The site on this carboxymuconolactone decarboxylase family protein posed a mixed chemical problem: aromatic and aliphatic side chains lay among many lysines and arginines. A binder had to cover the nonpolar surface while leaving those charges paired or solvated. The starting design was a helical minibinder of 65 residues. All structures and binding changes were computed predictions, not laboratory measurements.

Target sequence: MRPVVDKVMPEAWKAVVAFSSVIREGAAQQGVSAQESELIKVRASQLNACTFCLDLHSREARQAGIPQQKLDVLPAWRESGIFSERERAVLAIAEATTQLPLSAGSADDLSGALAVLGEPTFVAAEWVAIAINAFNRISILSEHPVRPRDADGKLVR

Starting binder: GKSISEIVREYLSNIFSSPELKKVAMKYFEENGLDPDKVADEFEDIEEAEEFMEDLDEFIYSYFQ

Structure prediction before any mutation:
Amino acid sequence: MRPVVDKVMPEAWKAVVAFSSVIREGAAQQGVSAQESELIKVRASQLNACTFCLDLHSREARQAGIPQQKLDVLPAWRESGIFSERERAVLAIAEATTQLPLSAGSADDLSGALAVLGEPTFVAAEWVAIAINAFNRISILSEHPVRPRDADGKLVR
Amino acid sequence: GKSISEIVREYLSNIFSSPELKKVAMKYFEENGLDPDKVADEFEDIEEAEEFMEDLDEFIYSYFQ
């Protein structure tokens, strides 16, 4: 099994959790809703294939009120008509932040998202996407497990 | 080797050295009816202590993502 990234260098982990706290508070203050944050986190986690992060954020997305139908079709969000203009903007940010280097198409997507969200909200969404990408890497490289849960999200013993 | 209590105490000491991690750990203790001053001394076997540490680790990982 690979070493657990956060345990071998605990000072780096402490810095990352402080970073997360600043972004979570700042994003809320700059108008990124809980639902919008979870859409970013689920989508980035799909793109990076982070199983721990998908289990967590799919559950948190539902708890934030995102309908299951949206989560089911999220991998095809570009072709789906059920996402609002703002939701499409934050999803575009999640794509562009996660799939580097930036393509001309992704650069156009970012310009569109900026126009929809405005500068403070757009930058806050970018920070949410940056943060989840860091946590995706920590969880993947550390092999954080998905443990069985019941229908209520409680661990099965 | 180290006793079960020493293993858990060292684990908690690392968490408590960070105000942000300590705050989340204290939330976990409250939600689970655990006394942070006594919990390290309450395990009868290492498997029980390891389960506790795994559960708290997951709570922390989940909280900050």
């Amino acid at each position: 099994m690979r070493p657990v990234v956060d345990k071998v260098m605990p000072e780096a982990w402490k810095a990352v959790v402080a970073f997360s706290s600043v972004i979570r508070e700042g994003a809320a203050q700059q108008g990124v809703s809980a639902q919008e944050s979870e859409l970013i986190k689920v989508r980035a986690s799909q793109l990076n294939a982070c199983t721990f992060c998908l289990d967590l954020h799919s559950r948190e997305a539902r708890q934030a009120g995102i309908p299951q139908q949206k989560l089911d079709v999220l991998p095809a969000w570009r072709e789906s008509g059920i996402f609002s203009e703002r939701e499409r903007a934050v999803l575009a940010i999640a794509e562009a932040t996660t799939q580097l280097p930036l393509s001309a198409g992704s650069a156009d997507d970012l310009s569109g998202a900026l126009a929809v969200l405005g500068e403070p909200t757009f930058v806050a969404a970018e920070w949410v996407a940056i943060a989840i990408n860091a946590f995706n890497r920590i969880s993947i490289l550390s092999e954080h497990p998905v443990r069985p849960r019941d229908a209520d999200g409680k661990l099965v013993r | 080797g180290k006793s079960i209590s020493e293993i858990v105490r060292e684990y908690l000491s690392n968490i408590f050295s960070s105000p942000e991690l300590k705050k989340v750990a204290m939330k976990y203790f409250e939600e689970n009816g655990l006394d942070p001053d006594k919990v390290a001394d309450e395990f009868e076997d290492i498997e029980e202590a390891e389960e506790f540490m795994e559960d708290l680790d997951e709570f922390i990982y989940s909280y900050f993502q």

Below, substituted residues belong to the binder, and the partners they contacted belong to the target.

## Variant 1: Glu51Asp/Phe64His

In the binder's third helix, Glu51 formed a salt bridge with Arg157, and Phe64 rested against Val17. The predicted verdict on Glu51Asp/Phe64His was unfavorable, and the starting design remained the incumbent. Both contacts survived, but binder Gln65 lost its hydrogen bond to Ser139. Polar histidine may have suited Val17 less well, though neither substitution was isolated.

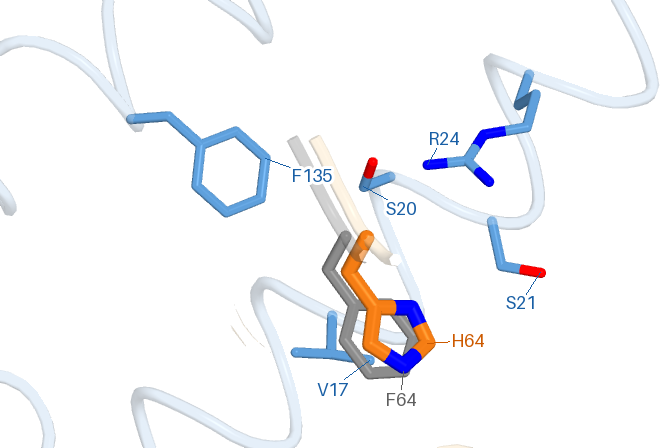
Phe64His beside target Val17, Ser20 and Arg24, with the old side chain gray, the new one orange and target residues blue. Dashes in these pictures mark polar contacts in a single prediction; only those that persist from model to model count as bonds in the text.

## Variant 2: Phe64Tyr

Besides touching Val17, Phe64 made a backbone hydrogen bond to Ser20. Judged against the incumbent, Phe64Tyr conferred no change in predicted binding. Tyrosine added packing against Ser20, perhaps offset by contacts lost elsewhere with target Asp6 and Arg147.

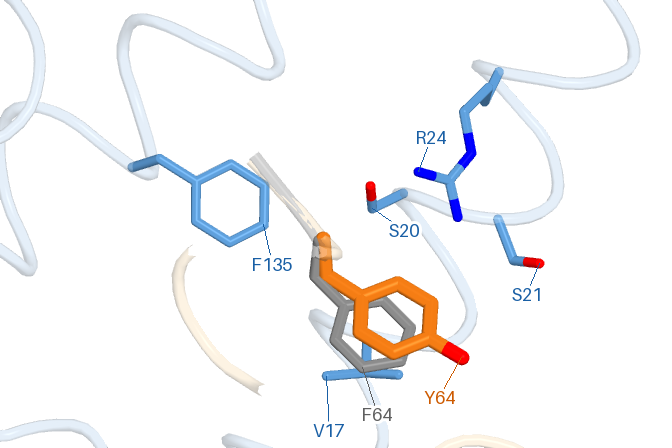
Phe64Tyr beside target Val17, Ser20 and Ser21.

## Variant 3: Glu54Asp

Glu54, in the third helix, paired with Arg147. Modelled binding after Glu54Asp remained comparable. The shorter acid scarcely reached the arginine, suggesting that this salt bridge was dispensable.

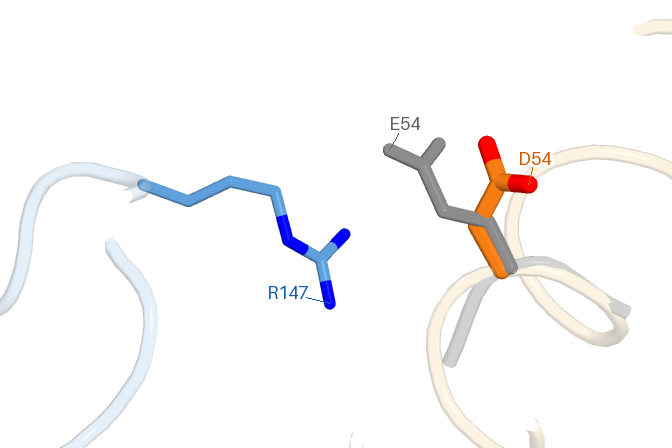
Glu54Asp beside target Arg147.

## Variant 4: Glu54Asp/Tyr63Phe

Glu54 bridged to Arg147, while Tyr63, near the helix end, only grazed Arg24. Binding after Glu54Asp/Tyr63Phe was tentatively predicted to be unchanged. The bridge disappeared again, and Phe63 made a backbone hydrogen bond to Arg24. The tyrosine hydroxyl appeared unnecessary.

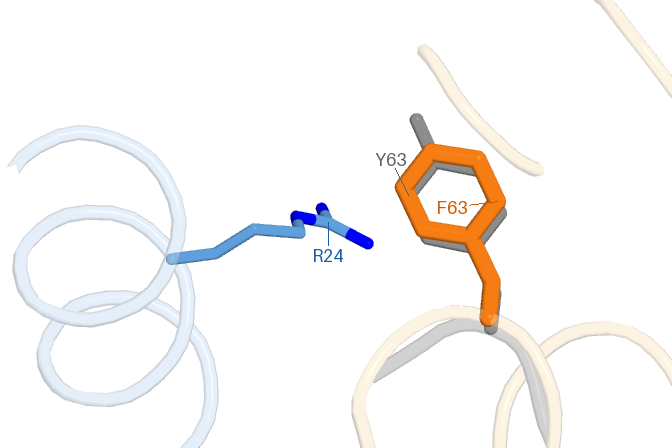
Tyr63Phe beside target Arg24.

## Variant 5: Tyr63His

Tyr63His replaced the same ring at the fringe of Arg24. Introducing it produced no shift in computed binding. Histidine also bonded to Arg24 through the backbone, an interaction that requires no particular side chain.

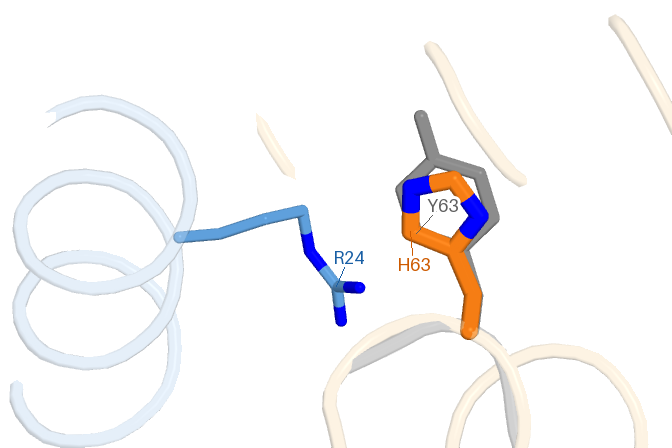
Tyr63His beside target Arg24.

## Variant 6: Glu51Thr

Glu51 lay against Arg157 and paired with its charge. For Glu51Thr, the predicted verdict was neutral, leaving the starting design in place. Threonine hardly met Arg157, and binder Glu54 lost its bridge to Arg147. Neither ion pair seemed important, possibly because water competes well for such charges.

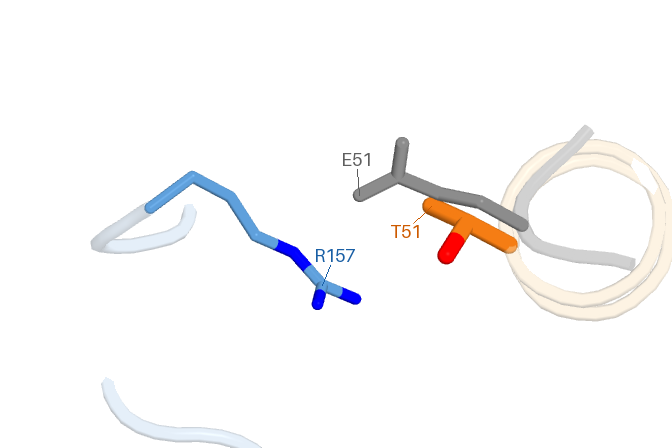
Glu51Thr beside target Arg157.

## Variant 7: Ser62Glu/Phe64Tyr

Late in the third helix, Ser62 touched Leu56 and Phe64 touched Val17. Against the incumbent, Ser62Glu/Phe64Tyr conferred improved predicted binding, and both substitutions were carried forward.

Glu62 lay across Phe52 and Leu56 and formed salt bridges with Arg59 and Arg149, while Tyr64 covered Val17, Ser20 and Ser21. Glutamate offers methylene groups for packing and a terminal charge for arginines. Since Phe64Tyr alone had been neutral, Glu62 probably supplied the gain, by itself or in cooperation with the tyrosine.

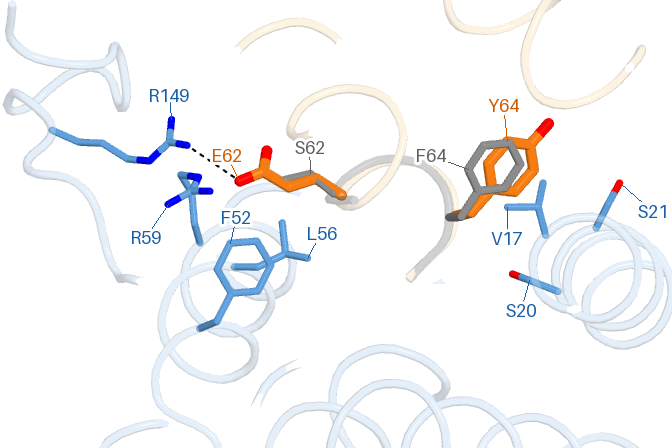
Ser62Glu/Phe64Tyr among target Val17, Phe52, Leu56, Arg59 and Arg149.

## Variant 8: Gln65Arg

The binder's terminal Gln65 nestled against Cys53, Leu56, Ile132 and Phe135, with backbone hydrogen bonds to Lys41 and His57. Predicted binding after Gln65Arg deteriorated sharply. Arginine reached Phe52 and Ser139 but kept only Lys41 and Phe135 of the former partners. A long cation was probably a poor fit for a largely nonpolar patch beside a lysine.

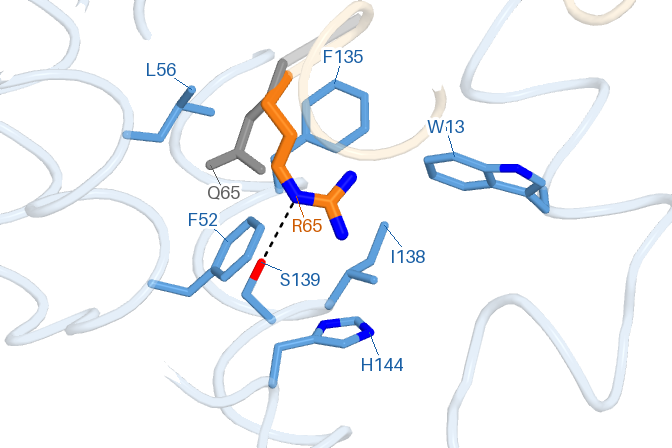
Gln65Arg among target Phe52, Leu56, Phe135 and Ser139.

## Variant 9: Gln65Ala

Gln65Ala trimmed the same side chain, lying against Leu56 and Phe135, to a methyl group. The prediction was improved binding, and this variant became the incumbent. Alanine retained just the backbone bond to Lys41 and packing against Phe135. The sparser contacts did not explain the gain, although alanine may have avoided the cost of burying a polar amide.

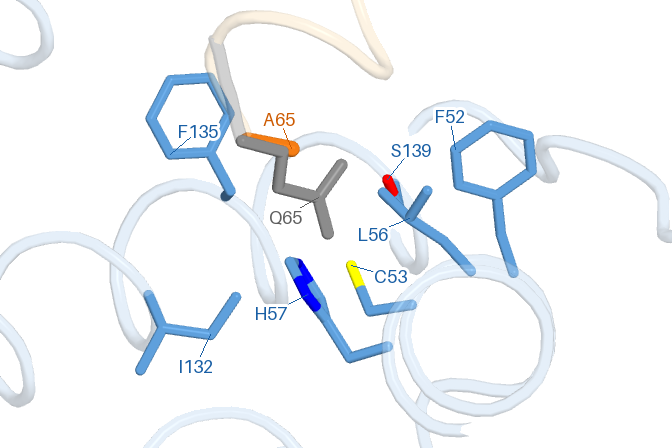
Gln65Ala among target Cys53, Leu56, Ile132 and Phe135.

## Variant 10: Asn14Tyr/Leu21Met/Glu51Tyr

Asn14 in the first helix hydrogen-bonded to Lys14, Leu21 in the second touched Trp13, Lys14 and Val17, and Glu51 paired with Arg157. Introducing Asn14Tyr/Leu21Met/Glu51Tyr brought an improvement in modelled binding, and all three entered the incumbent.

Tyr14 lay against Pro10 and Lys14 and hydrogen-bonded to the Pro10 backbone. Met21 kept Lys14 and Val17 but left Trp13. Tyr51 rested on Arg157, which lost its salt bridges to binder positions 51 and 55. Aromatic rings can pack well along proline and long basic side chains, which may explain the gain, but no single substitution could be credited.

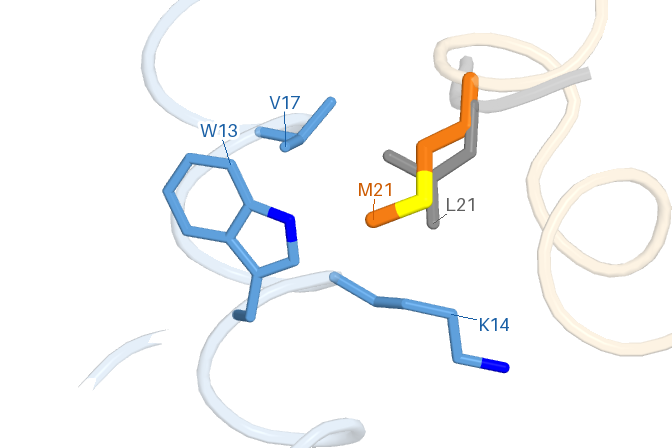
Leu21Met beside target Trp13, Lys14 and Val17.

## Variant 11: Glu44Asp/Glu58Gln/Tyr61Phe

Loop residue Glu44 had no lasting partner, and Glu58 touched Phe52 and bridged to Arg147. Tyr61 sat among Asp6, Trp13, Phe52, Phe135, Ile138 and His144, hydrogen-bonding to Ser139 and the Phe135 backbone. The computed verdict on Glu44Asp/Glu58Gln/Tyr61Phe was neutral, so the incumbent stood.

Asp44 stayed off the interface, Gln58 hydrogen-bonded to Arg147, and Phe61 preserved the ring's packing without its hydrogen bonds. The ring therefore seemed more important than the hydroxyl.

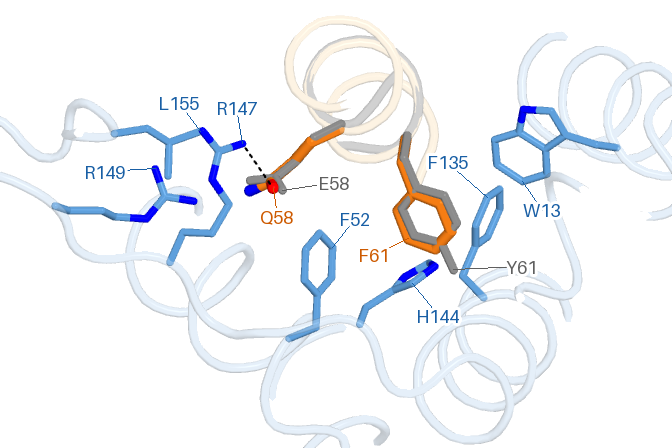
Glu58Gln/Tyr61Phe among target Trp13, Phe52, Phe135 and Arg147.

## Variant 12: Asp55Val/Tyr61Arg/Tyr64Asp

Asp55 paired with Arg147, Tyr61 occupied the target's aromatic cluster, and Tyr64 covered Val17, Ser20, Ser21 and Arg24. Relative to the incumbent, Asp55Val/Tyr61Arg/Tyr64Asp conferred greatly diminished predicted binding.

Val55 lost the bridge. Arg61 paired with Asp6 but approached the like charge of Lys7 and abandoned Phe135 and Ile138. Asp64 paired with Arg24 but packed only against Val17. New salt bridges apparently could not replace aromatic packing, though the individual effects were unresolved.

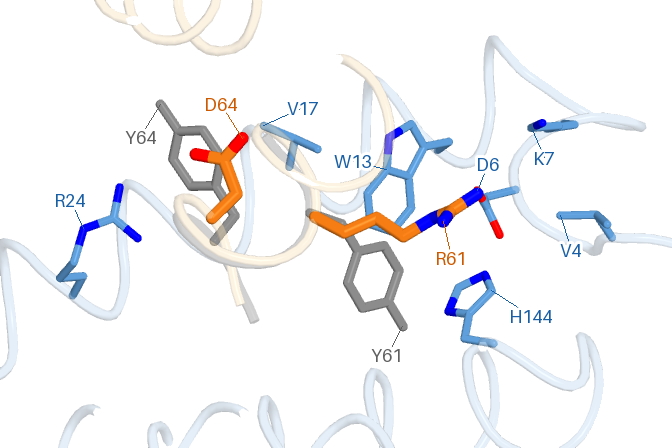
Tyr61Arg/Tyr64Asp among target Asp6, Lys7, Trp13, Val17 and Arg24.

## Variant 13: Asp57Tyr

Asp57, in the third helix, formed a salt bridge with Lys7. Expected binding after Asp57Tyr remained comparable, and aspartate was retained. Tyrosine leaned on Lys7 and Trp13 and hydrogen-bonded to Asp6, while binder Glu54 took over the pairing with Lys7, plausibly an even exchange.

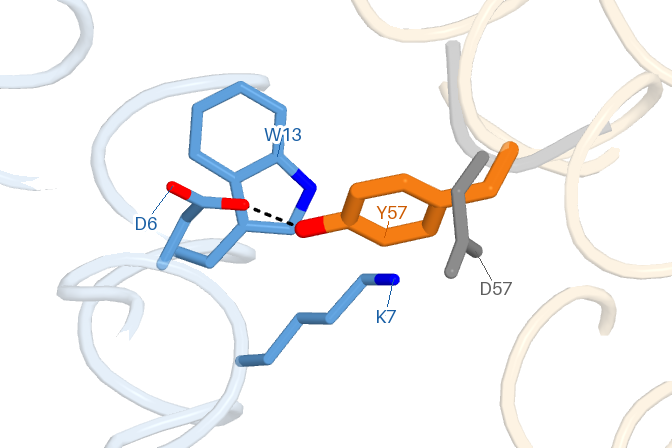
Asp57Tyr beside target Asp6, Lys7 and Trp13.

## Variant 14: Tyr51Asn/Glu58Gln/Tyr61Phe

Tyr51 rested on Arg157, Glu58 paired with Arg147, and Tyr61 sat in the aromatic cluster. The tentative prediction for Tyr51Asn/Glu58Gln/Tyr61Phe was unchanged binding, and none was adopted. Gln58 and Phe61 behaved as before. Asn51 hydrogen-bonded to Arg157, which also gained bridges to binder Glu54 and Asp55, perhaps compensating for the missing ring.

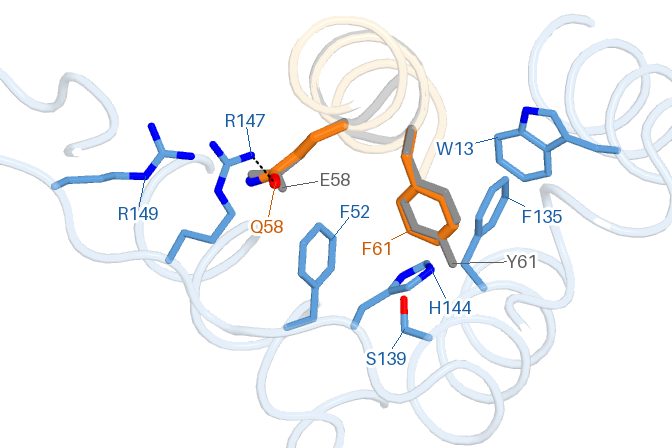
Glu58Gln/Tyr61Phe among target Phe52, Ser139, His144 and Arg147.

## Variant 15: Glu62Asp/Tyr64His

Glu62 spanned Phe52, Leu56 and Arg59, while Tyr64 lay along the target helix from Val17 to Arg24. Introducing Glu62Asp/Tyr64His brought a decline in predicted binding. Asp62 kept only Leu56, and His64 kept only Val17 and the backbone bond to Ser20. Shorter reach at either position could have been responsible.

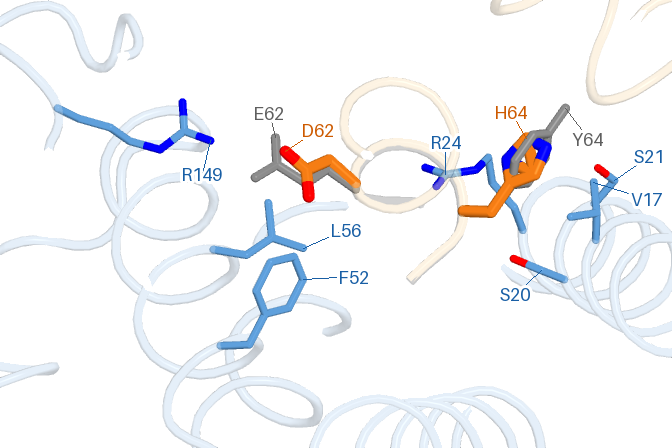
Glu62Asp/Tyr64His among target Val17, Ser20, Phe52 and Leu56.

## Variant 16: Ser17Ala/Asp55Glu/Ala65Ile

Ser17 in the first helix hydrogen-bonded to Lys14, Asp55 paired with Arg147, and Ala65 contacted Lys41 and Phe135. The modelled verdict on Ser17Ala/Asp55Glu/Ala65Ile was unfavorable.

Ala17 lost its hydrogen bond, whereas Glu55 kept the bridge. Ile65 added packing against Trp13, Phe52 and Leu56, but its backbone bond moved from Lys41 to His57, and binder Tyr61 lost contact with Phe135. Crowding by the branched side chain, or the missing serine hydroxyl, may have caused the decline.

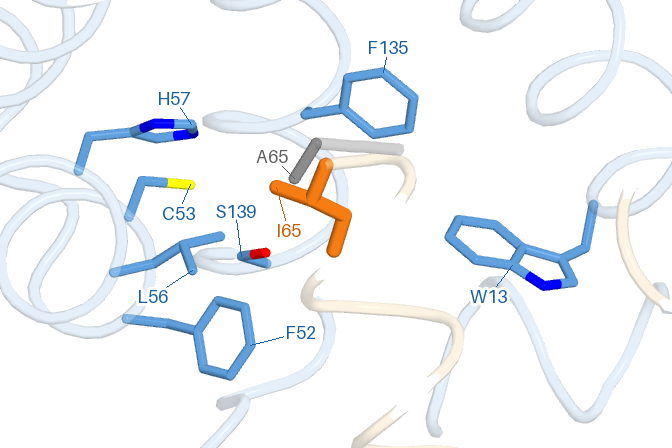
Ala65Ile among target Trp13, Phe52, Leu56, His57 and Phe135.

## Variant 17: Glu20Asp/Tyr63Ser/Ala65Gly

Glu20 in the second helix touched Val17 and Ala18, Tyr63 by now lay against Arg24, and Ala65 met Phe135. Computed binding after Glu20Asp/Tyr63Ser/Ala65Gly deteriorated. Only hydrogen bonds remained at these positions: Asp20 to Ser21, and backbone bonds from Ser63 to Arg24 and from Gly65 to Arg24 and His57. The combined loss of packing was the likely cause.

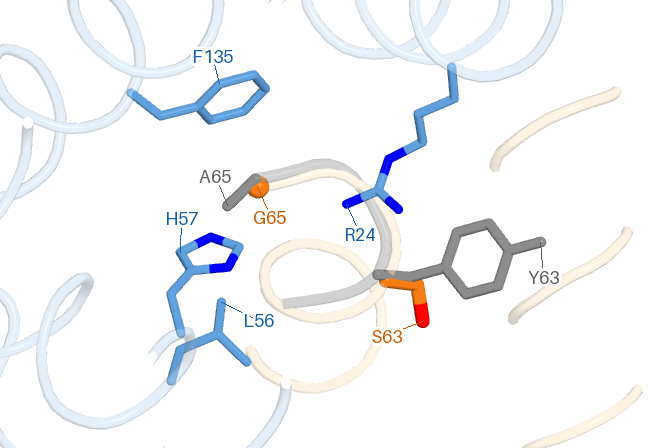
Tyr63Ser/Ala65Gly among target Arg24, Leu56, His57 and Phe135.

## The resulting design

The best design was variant 10, which carried Asn14Tyr/Leu21Met/Glu51Tyr/Ser62Glu/Phe64Tyr/Gln65Ala and was predicted to bind far better than the start.

Final binder: GKSISEIVREYLSYIFSSPEMKKVAMKYFEENGLDPDKVADEFEDIEEAEYFMEDLDEFIYEYYA

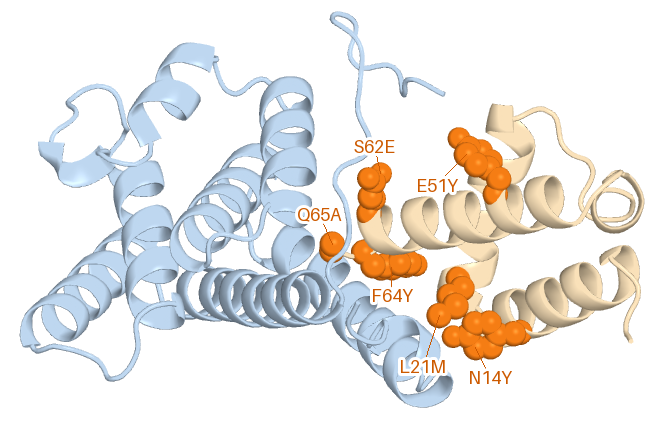
The final complex, with the target pale blue, the binder pale orange and side chains that differ from the start as orange spheres.

The predictions favored an interface carried by the end of the binder's third helix and its terminus. They preferred tyrosine or phenylalanine at 61 for the target's aromatic cluster, glutamate at 62 to cross Phe52 and Leu56 toward Arg59, tyrosine or phenylalanine at 64 against Val17, and alanine at 65 against Phe135. Binder Tyr14, Met21 and Tyr51 were favored as a group, while positions 51, 54, 57, 58 and 63 tolerated some variation.

The clearest thing to avoid was arginine at 65. On the evidence of combined substitutions only, the predictions also disfavored isoleucine or glycine at 65, arginine at 61, aspartate at 62, and histidine or aspartate at 64. Despite the target's many positive charges, they generally favored well-fitted packing over additional salt bridges.